Designing a minibinder against a DUF6265 domain-containing protein

How does a small helical protein cover a surface that mixes oily and polar chemistry? This site on a DUF6265 domain-containing protein from Pseudomonadota consists of strands and loops in which aromatic and aliphatic side chains lie among acids, hydroxyls and backbone groups. Burying the former is usually favorable, while burying the latter means replacing their hydrogen bonds to water.

The target sequence: MRSLLFLLALLSAPCAAAQDISDLRWLSGCWRTEAPSDPESGATYTEVWIAPPAPMLLGFGFTVGEGEVQGWEQTRIEVNGRLEFVAMPLGGFPVRFQIVEAAERPENARHADNYVVFENPAHDFPQRISYMRDGNRLTAEISSIDRSDAYTFEYRRIRCPANLRP

The starting binder, 76 residues long: MKKIFFFDPFFSPFLIMFIYEIKNNVDPREEMMKYLPPEEREELERLLAKPKLSKKEMRRMMKLLQKMQRLYLENQ

In silico complex, binder last:
């Protein structure tokens, strides 16, 4: 009797290996912080990601309160050997974070649609940036490498302003 | 690692990074602040030293930081 073990039940795929830029297109869109519980804060932060048909994501963010831009930054995700997240607050010097390949999901991201982590262990703070998407919600977290000292930013997807659309 | 400013959830992740760097790293701060007029430099130093800022003080600090960054980049 030939046993056709086939091991067909062994088709559960392992977690994905290294991500490439096309695996990050889920970041694209216009994202705005939800209103805070603190009524004295009138400012909103908006983060925009554009995914051109090229191996790059381009981003920028801005805080507007009382009719003024109170802060802004430029960002990108690019290939430099590995995927790198680049942040340039106020148009300044870039700070670079390397993608974490096959990042283990923490409990709060276990069932999220999408998740990505970038790290720079040599940076003072933050050393870690993560994004988690679940439908029209995006969560950014910055922290030390072990997720201590974390700041968490919760966004909703918004319709991009008309002046950003062709 | 100390929280930079309590009770202001509207900072971007990257502005928190920048403010942390300026507040905690003397050499970059001193190099960039040279480009501010003396009175504004002293004002920014006072604001950065406070553990908590009012909404008005926060907006003023952000204006000074933006001016400092612009002047620094223009003189490179």

All structures and binding outcomes here are computed, not measured. Each mutant is made from the best design so far, the incumbent, and compared with it.

1. Could K67E weaken the interaction with the target? Result: yes, it is predicted to weaken it. This position in the binder's fourth helix has no steady target contact as either lysine or glutamate. Elsewhere, binder Tyr20 trades packing against target Asp124 for contact with target Tyr151. The charge reversal may act indirectly, but the contacts do not explain the loss.

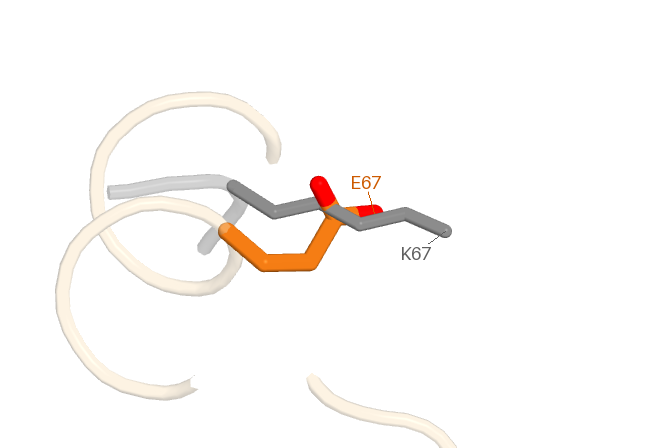
K67E, with no target residue near enough to draw; close-ups show the old side chain in gray, the new in orange and target residues in blue. Dashes in these pictures mark polar contacts in a single prediction; the text follows the consensus of the predictions, so the two can differ.

2. Does F14M reduce the binder's affinity? Result: no, predicted affinity stays about level, and the incumbent is retained. In the binder's first helix, Phe14 rests against target Glu73, Thr75, Phe85 and Ala87. Methionine gives up Thr75, reaches target Pro89 and Ile129, and hydrogen-bonds to Glu73 through its backbone. A flexible nonpolar chain seems able to stand in for the ring.

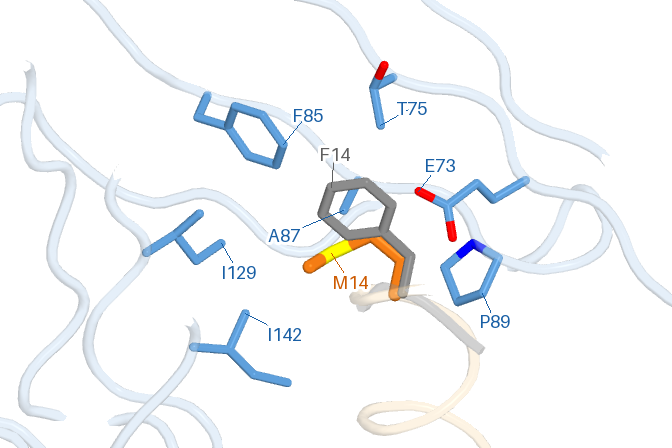
F14M among target Glu73, Thr75, Phe85, Ala87, Pro89 and Ile129.

3. Does M62K strengthen or weaken the complex? Result: it weakens the modelled complex. Binder Met62, in the fourth helix, only grazes target Gln70, and lysine adds equally faint contacts with target Ser37 and Thr63. Binder Phe10 meanwhile loses target Pro36 and Thr44. The cost may come from placing a charge near the interface without a firm partner.

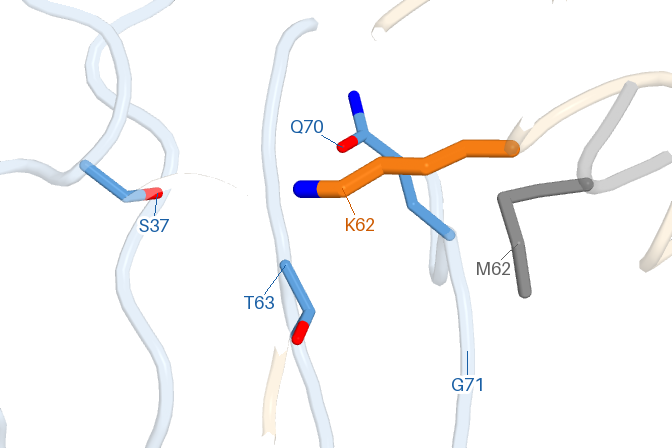
M62K near target Ser37, Thr63 and Gln70.

4. What happens to binding when the binder carries L15M and F18Y? Result: binding is predicted to improve, and this mutant becomes the incumbent. Both mutations lie in the first helix. Met15 keeps leucine's contacts with target Gly71 and Leu90 and adds target Pro89, while Tyr18 covers Pro89 and Leu90 as phenylalanine does. The pair may fit this nonpolar loop more snugly, though neither mutation can be credited alone.

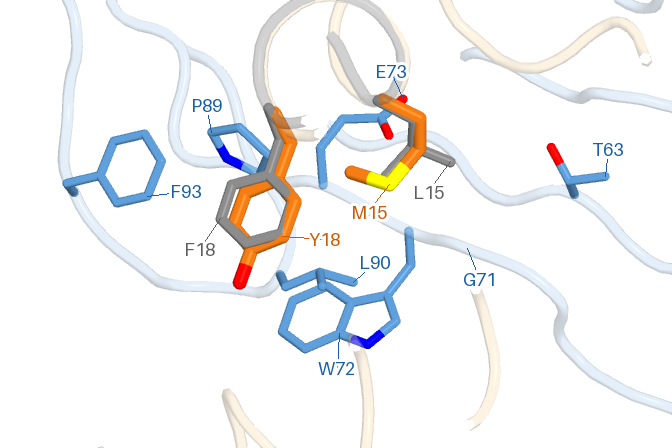
L15M and F18Y beside target Gly71, Pro89 and Leu90.

5. Does the F11T mutant bind less well than the incumbent? Result: yes, far less well in the prediction. Binder Phe11, in the loop before the first helix, lightly brushes target Thr63 and Phe153. Threonine gains a hydrogen bond to Thr63, but the binder shifts, and its Phe10 leaves target Thr33, Ala43 and Thr44. The ring may help position the loop despite touching little.

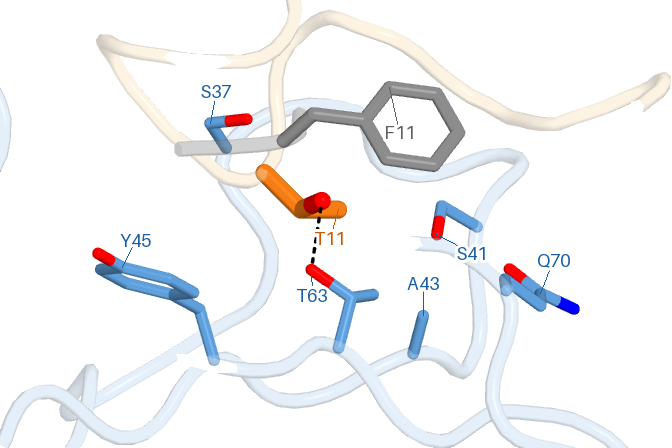
F11T with target Ala43, Tyr45, Thr63 and Gln70.

6. Is the Q69H mutant a stronger or weaker binder than the incumbent? Result: much weaker, as computed. Binder Gln69, in the fourth helix, leans on target Leu90. Histidine keeps that contact and hydrogen-bonds to the leucine's backbone, yet binder Met15 loses target Gly71, and binder Phe10 loses target Thr33 and Thr44. The new bond may come at the expense of fit elsewhere.

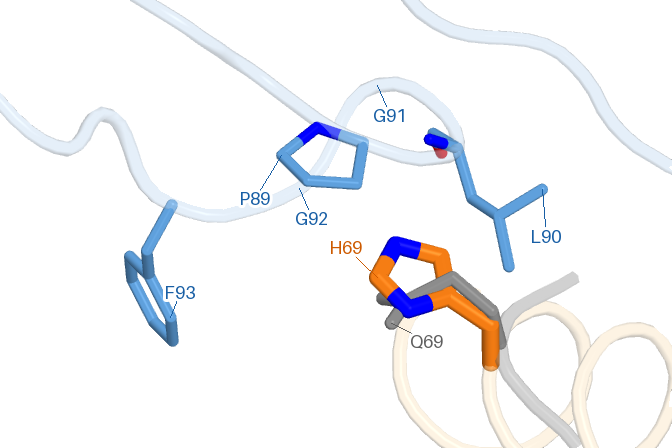
Q69H beside the target loop from Pro89 to Phe93.

7. Could E21I with R59Y weaken the interaction? Result: yes, a large weakening is expected. Binder Arg59, in the fourth helix, forms a salt bridge with target Glu66 and touches target Gln70; tyrosine keeps only the latter contact. Position 21, in the first helix, exchanges a glancing contact with target His123 for one with target Val95. The lost charge pair is a plausible cause, but the two mutations are not tested separately.

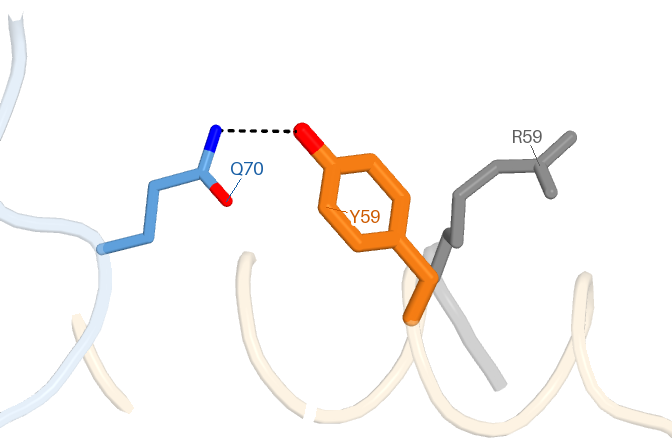
R59Y near target Gln70, with the old binder laid onto the new pose.

8. Do F5L and Y18F reduce the binder's affinity? Result: yes, predicted affinity falls sharply. Binder loop residue Phe5 has no steady target contact, and leucine only skims target Tyr151. Binder residue 18 still covers target Pro89 and Leu90 without its hydroxyl. These small local changes do not explain so large a loss, although binder Phe10 and Met15 also shed contacts.

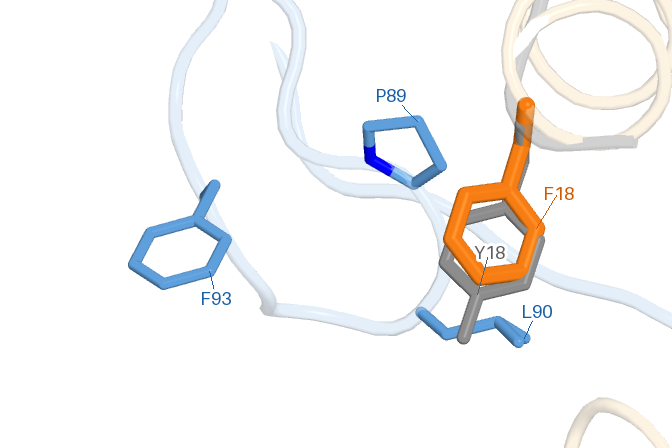
Y18F beside target Pro89, Leu90 and Phe93, in the mutant that also carries F5L.

9. Do Y18F and L65V strengthen or weaken the complex? Result: they greatly weaken the modelled complex. The binder's ring at 18 again stays on target Pro89 and Leu90, and position 65 in the fourth helix hardly reaches Leu90 before or after. Since this mutant and the previous one share Y18F, the hydroxyl may matter. However, each has a second mutation, and no hydrogen bond from Tyr18 to the target appears.

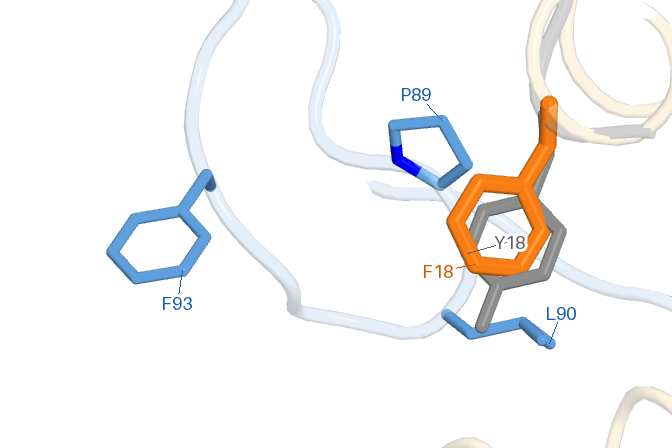
Y18F beside target Pro89, Leu90 and Phe93, in the mutant that also carries L65V.

10. What happens to binding with D8N and M17G? Result: it is predicted to deteriorate severely. From the first helix, binder Met17 nestles among target Pro89, Val95, Phe97, His123 and Pro126, whereas glycine just grazes target Phe125 and Pro126. Binder loop position 8 merely gains a faint contact with target Ser37. Emptying a largely nonpolar pocket, with a residue that also loosens helices, is the likelier cause, though D8N may contribute.

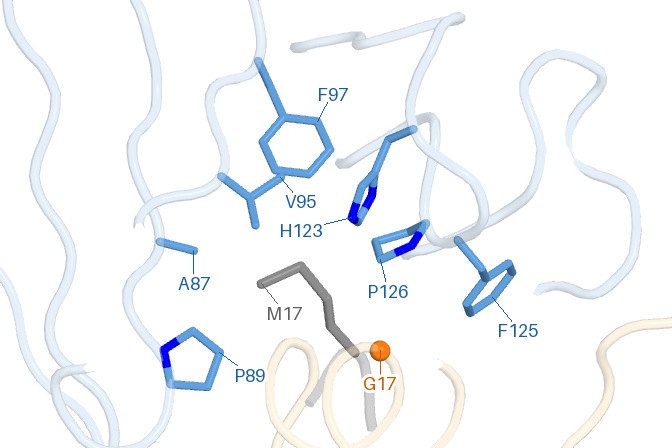
M17G among target Pro89, Val95, Phe97, His123 and Pro126.

11. Does the S12F mutant bind less well than the incumbent? Result: yes, it is expected to bind far less well. Binder loop residue Ser12 sits against target Tyr45 and hydrogen-bonds to target Glu73. Phenylalanine touches more of the target, including Thr63, Gly71 and Trp72, but its ring cannot make that bond. It probably crowds a spot suited to a small polar group.

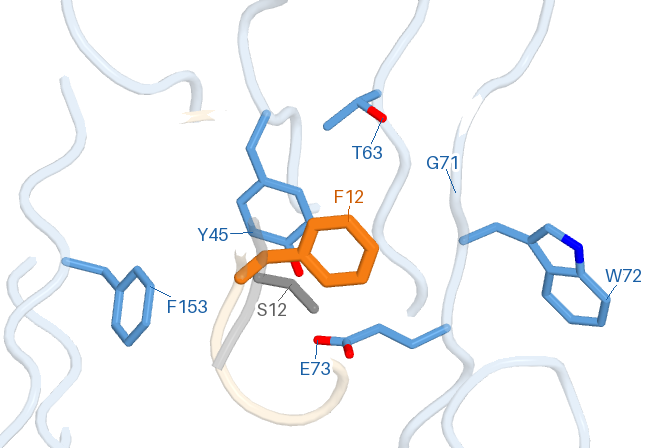
S12F with target Tyr45, Thr63, Gly71, Trp72 and Glu73.

12. Is the F10D mutant a stronger or weaker binder than the incumbent? Result: stronger in the prediction, so F10D joins L15M and F18Y in the new incumbent. Binder loop residue Phe10 lies against target Thr33, Pro36, Ser41, Ala43 and Thr44. Aspartate instead hydrogen-bonds to the side chain of target Ser37 and the backbone of Ser37 and Ala43, while its own backbone bonds to target Thr63. This patch apparently prefers a compact hydrogen-bond acceptor to a ring. The gain comes even though binder Arg59 loses its salt bridge.

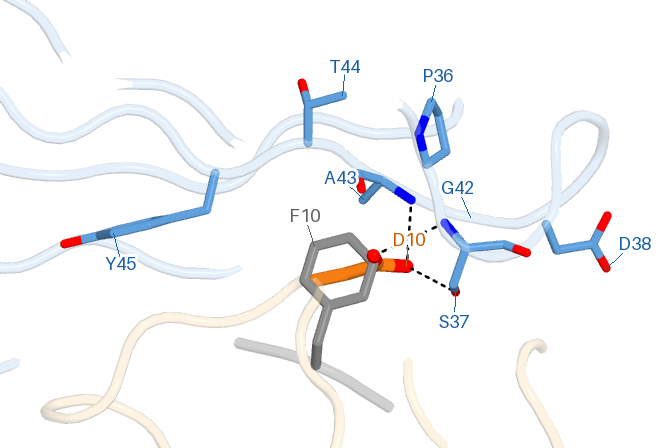
F10D beside target Pro36, Ser37, Ala43 and Thr44.

13. Could F14M with Q66V weaken the interaction? Result: yes, the computed interaction is weaker. Binder Gln66, in the fourth helix, hydrogen-bonds to the backbone of target Val69 and Gln70; valine retains only the packing against target Leu90. Binder Met14 loses target Thr75 and Phe85 but gains target Pro89 and a backbone bond to target Glu73. F14M alone is about neutral in mutant 2, which points toward Q66V, although that comparison uses an earlier incumbent.

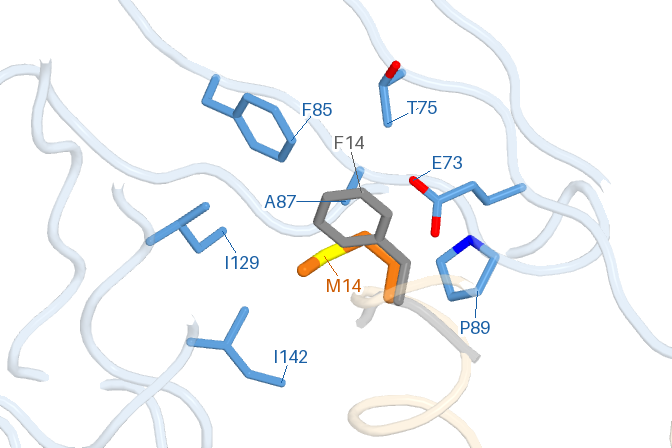
F14M among target Glu73, Thr75, Phe85 and Pro89, in the mutant that also carries Q66V.

14. Do M17K and Y18A reduce the binder's affinity? Result: yes, predicted affinity drops steeply. In the incumbent, Met17 fills the pocket around target Val95 and Phe97, and its neighbor Tyr18 covers target Pro89 and Leu90. The mutant cannot be placed reliably on the target, so its contacts are unknown. Offering a charge to an oily pocket while removing the adjacent ring plausibly undermines the first helix's grip.

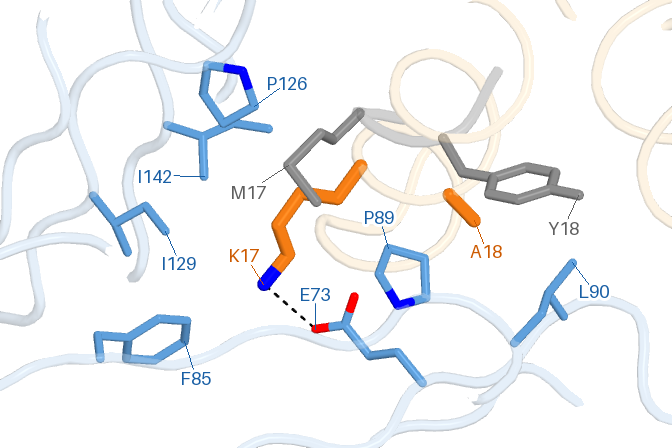
M17K and Y18A with target Phe85, Pro89, Leu90 and Pro126.

15. Does D10E strengthen or weaken the complex? Result: it is predicted to weaken it greatly. In the binder's loop, glutamate keeps the charge, the packing against target Ala43 and the backbone bond to target Thr63. It loses the hydrogen bonds to target Ser37 and Ala43, bonding to target Ser41 instead. One extra methylene seems to carry the carboxylate past its best partners.

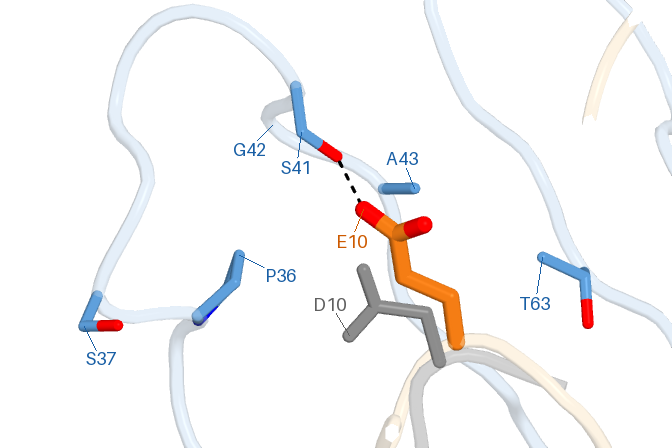
D10E near target Ser37, Ser41, Ala43 and Thr63.

16. What happens to binding when the binder carries M17H? Result: modelled binding deteriorates sharply. At this first-helix position, histidine keeps target Val95 and Pro126 but loses methionine's contacts with target Pro89, Phe97 and His123. This single mutation isolates position 17 and suggests that a rigid, polar ring cannot follow the pocket as a flexible nonpolar chain does.

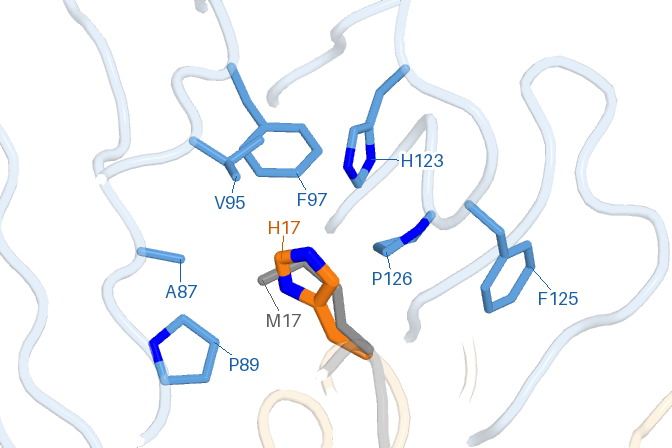
M17H among target Pro89, Val95, Phe97, His123 and Pro126.

The best design overall is mutant 12, which carries F10D, L15M and F18Y. It is predicted to bind far better than the start, with a confidently modelled interface.

Its sequence: MKKIFFFDPDFSPFMIMYIYEIKNNVDPREEMMKYLPPEEREELERLLAKPKLSKKEMRRMMKLLQKMQRLYLENQ

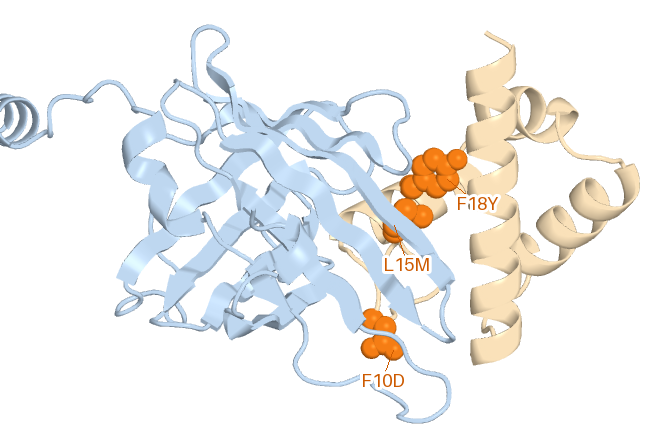
The final complex, with the target pale blue, the binder pale orange and the side chains from F10D, L15M and F18Y as orange spheres.

What does this target want from a binder? The predictions favor a first helix with a largely nonpolar face: phenylalanine or perhaps methionine at 14, Met17 in the pocket by target Val95 and Phe97, and Met15 with Tyr18 around target Leu90. In the binder's preceding loop, they favor the short acid Asp10 for target Ser37 and Ala43, the ring of Phe11, and the small hydroxyl-bearing Ser12 for target Glu73. In the binder's fourth helix, they favor keeping Arg59, Met62, Gln69 and the backbone-binding Gln66.

They disfavor shrinking binder position 17 or making it polar, lengthening the acid at 10, adding bulk at 12, and changing the charge at 62 or 67. An added contact or hydrogen bond appears to help only when it suits the surrounding fit.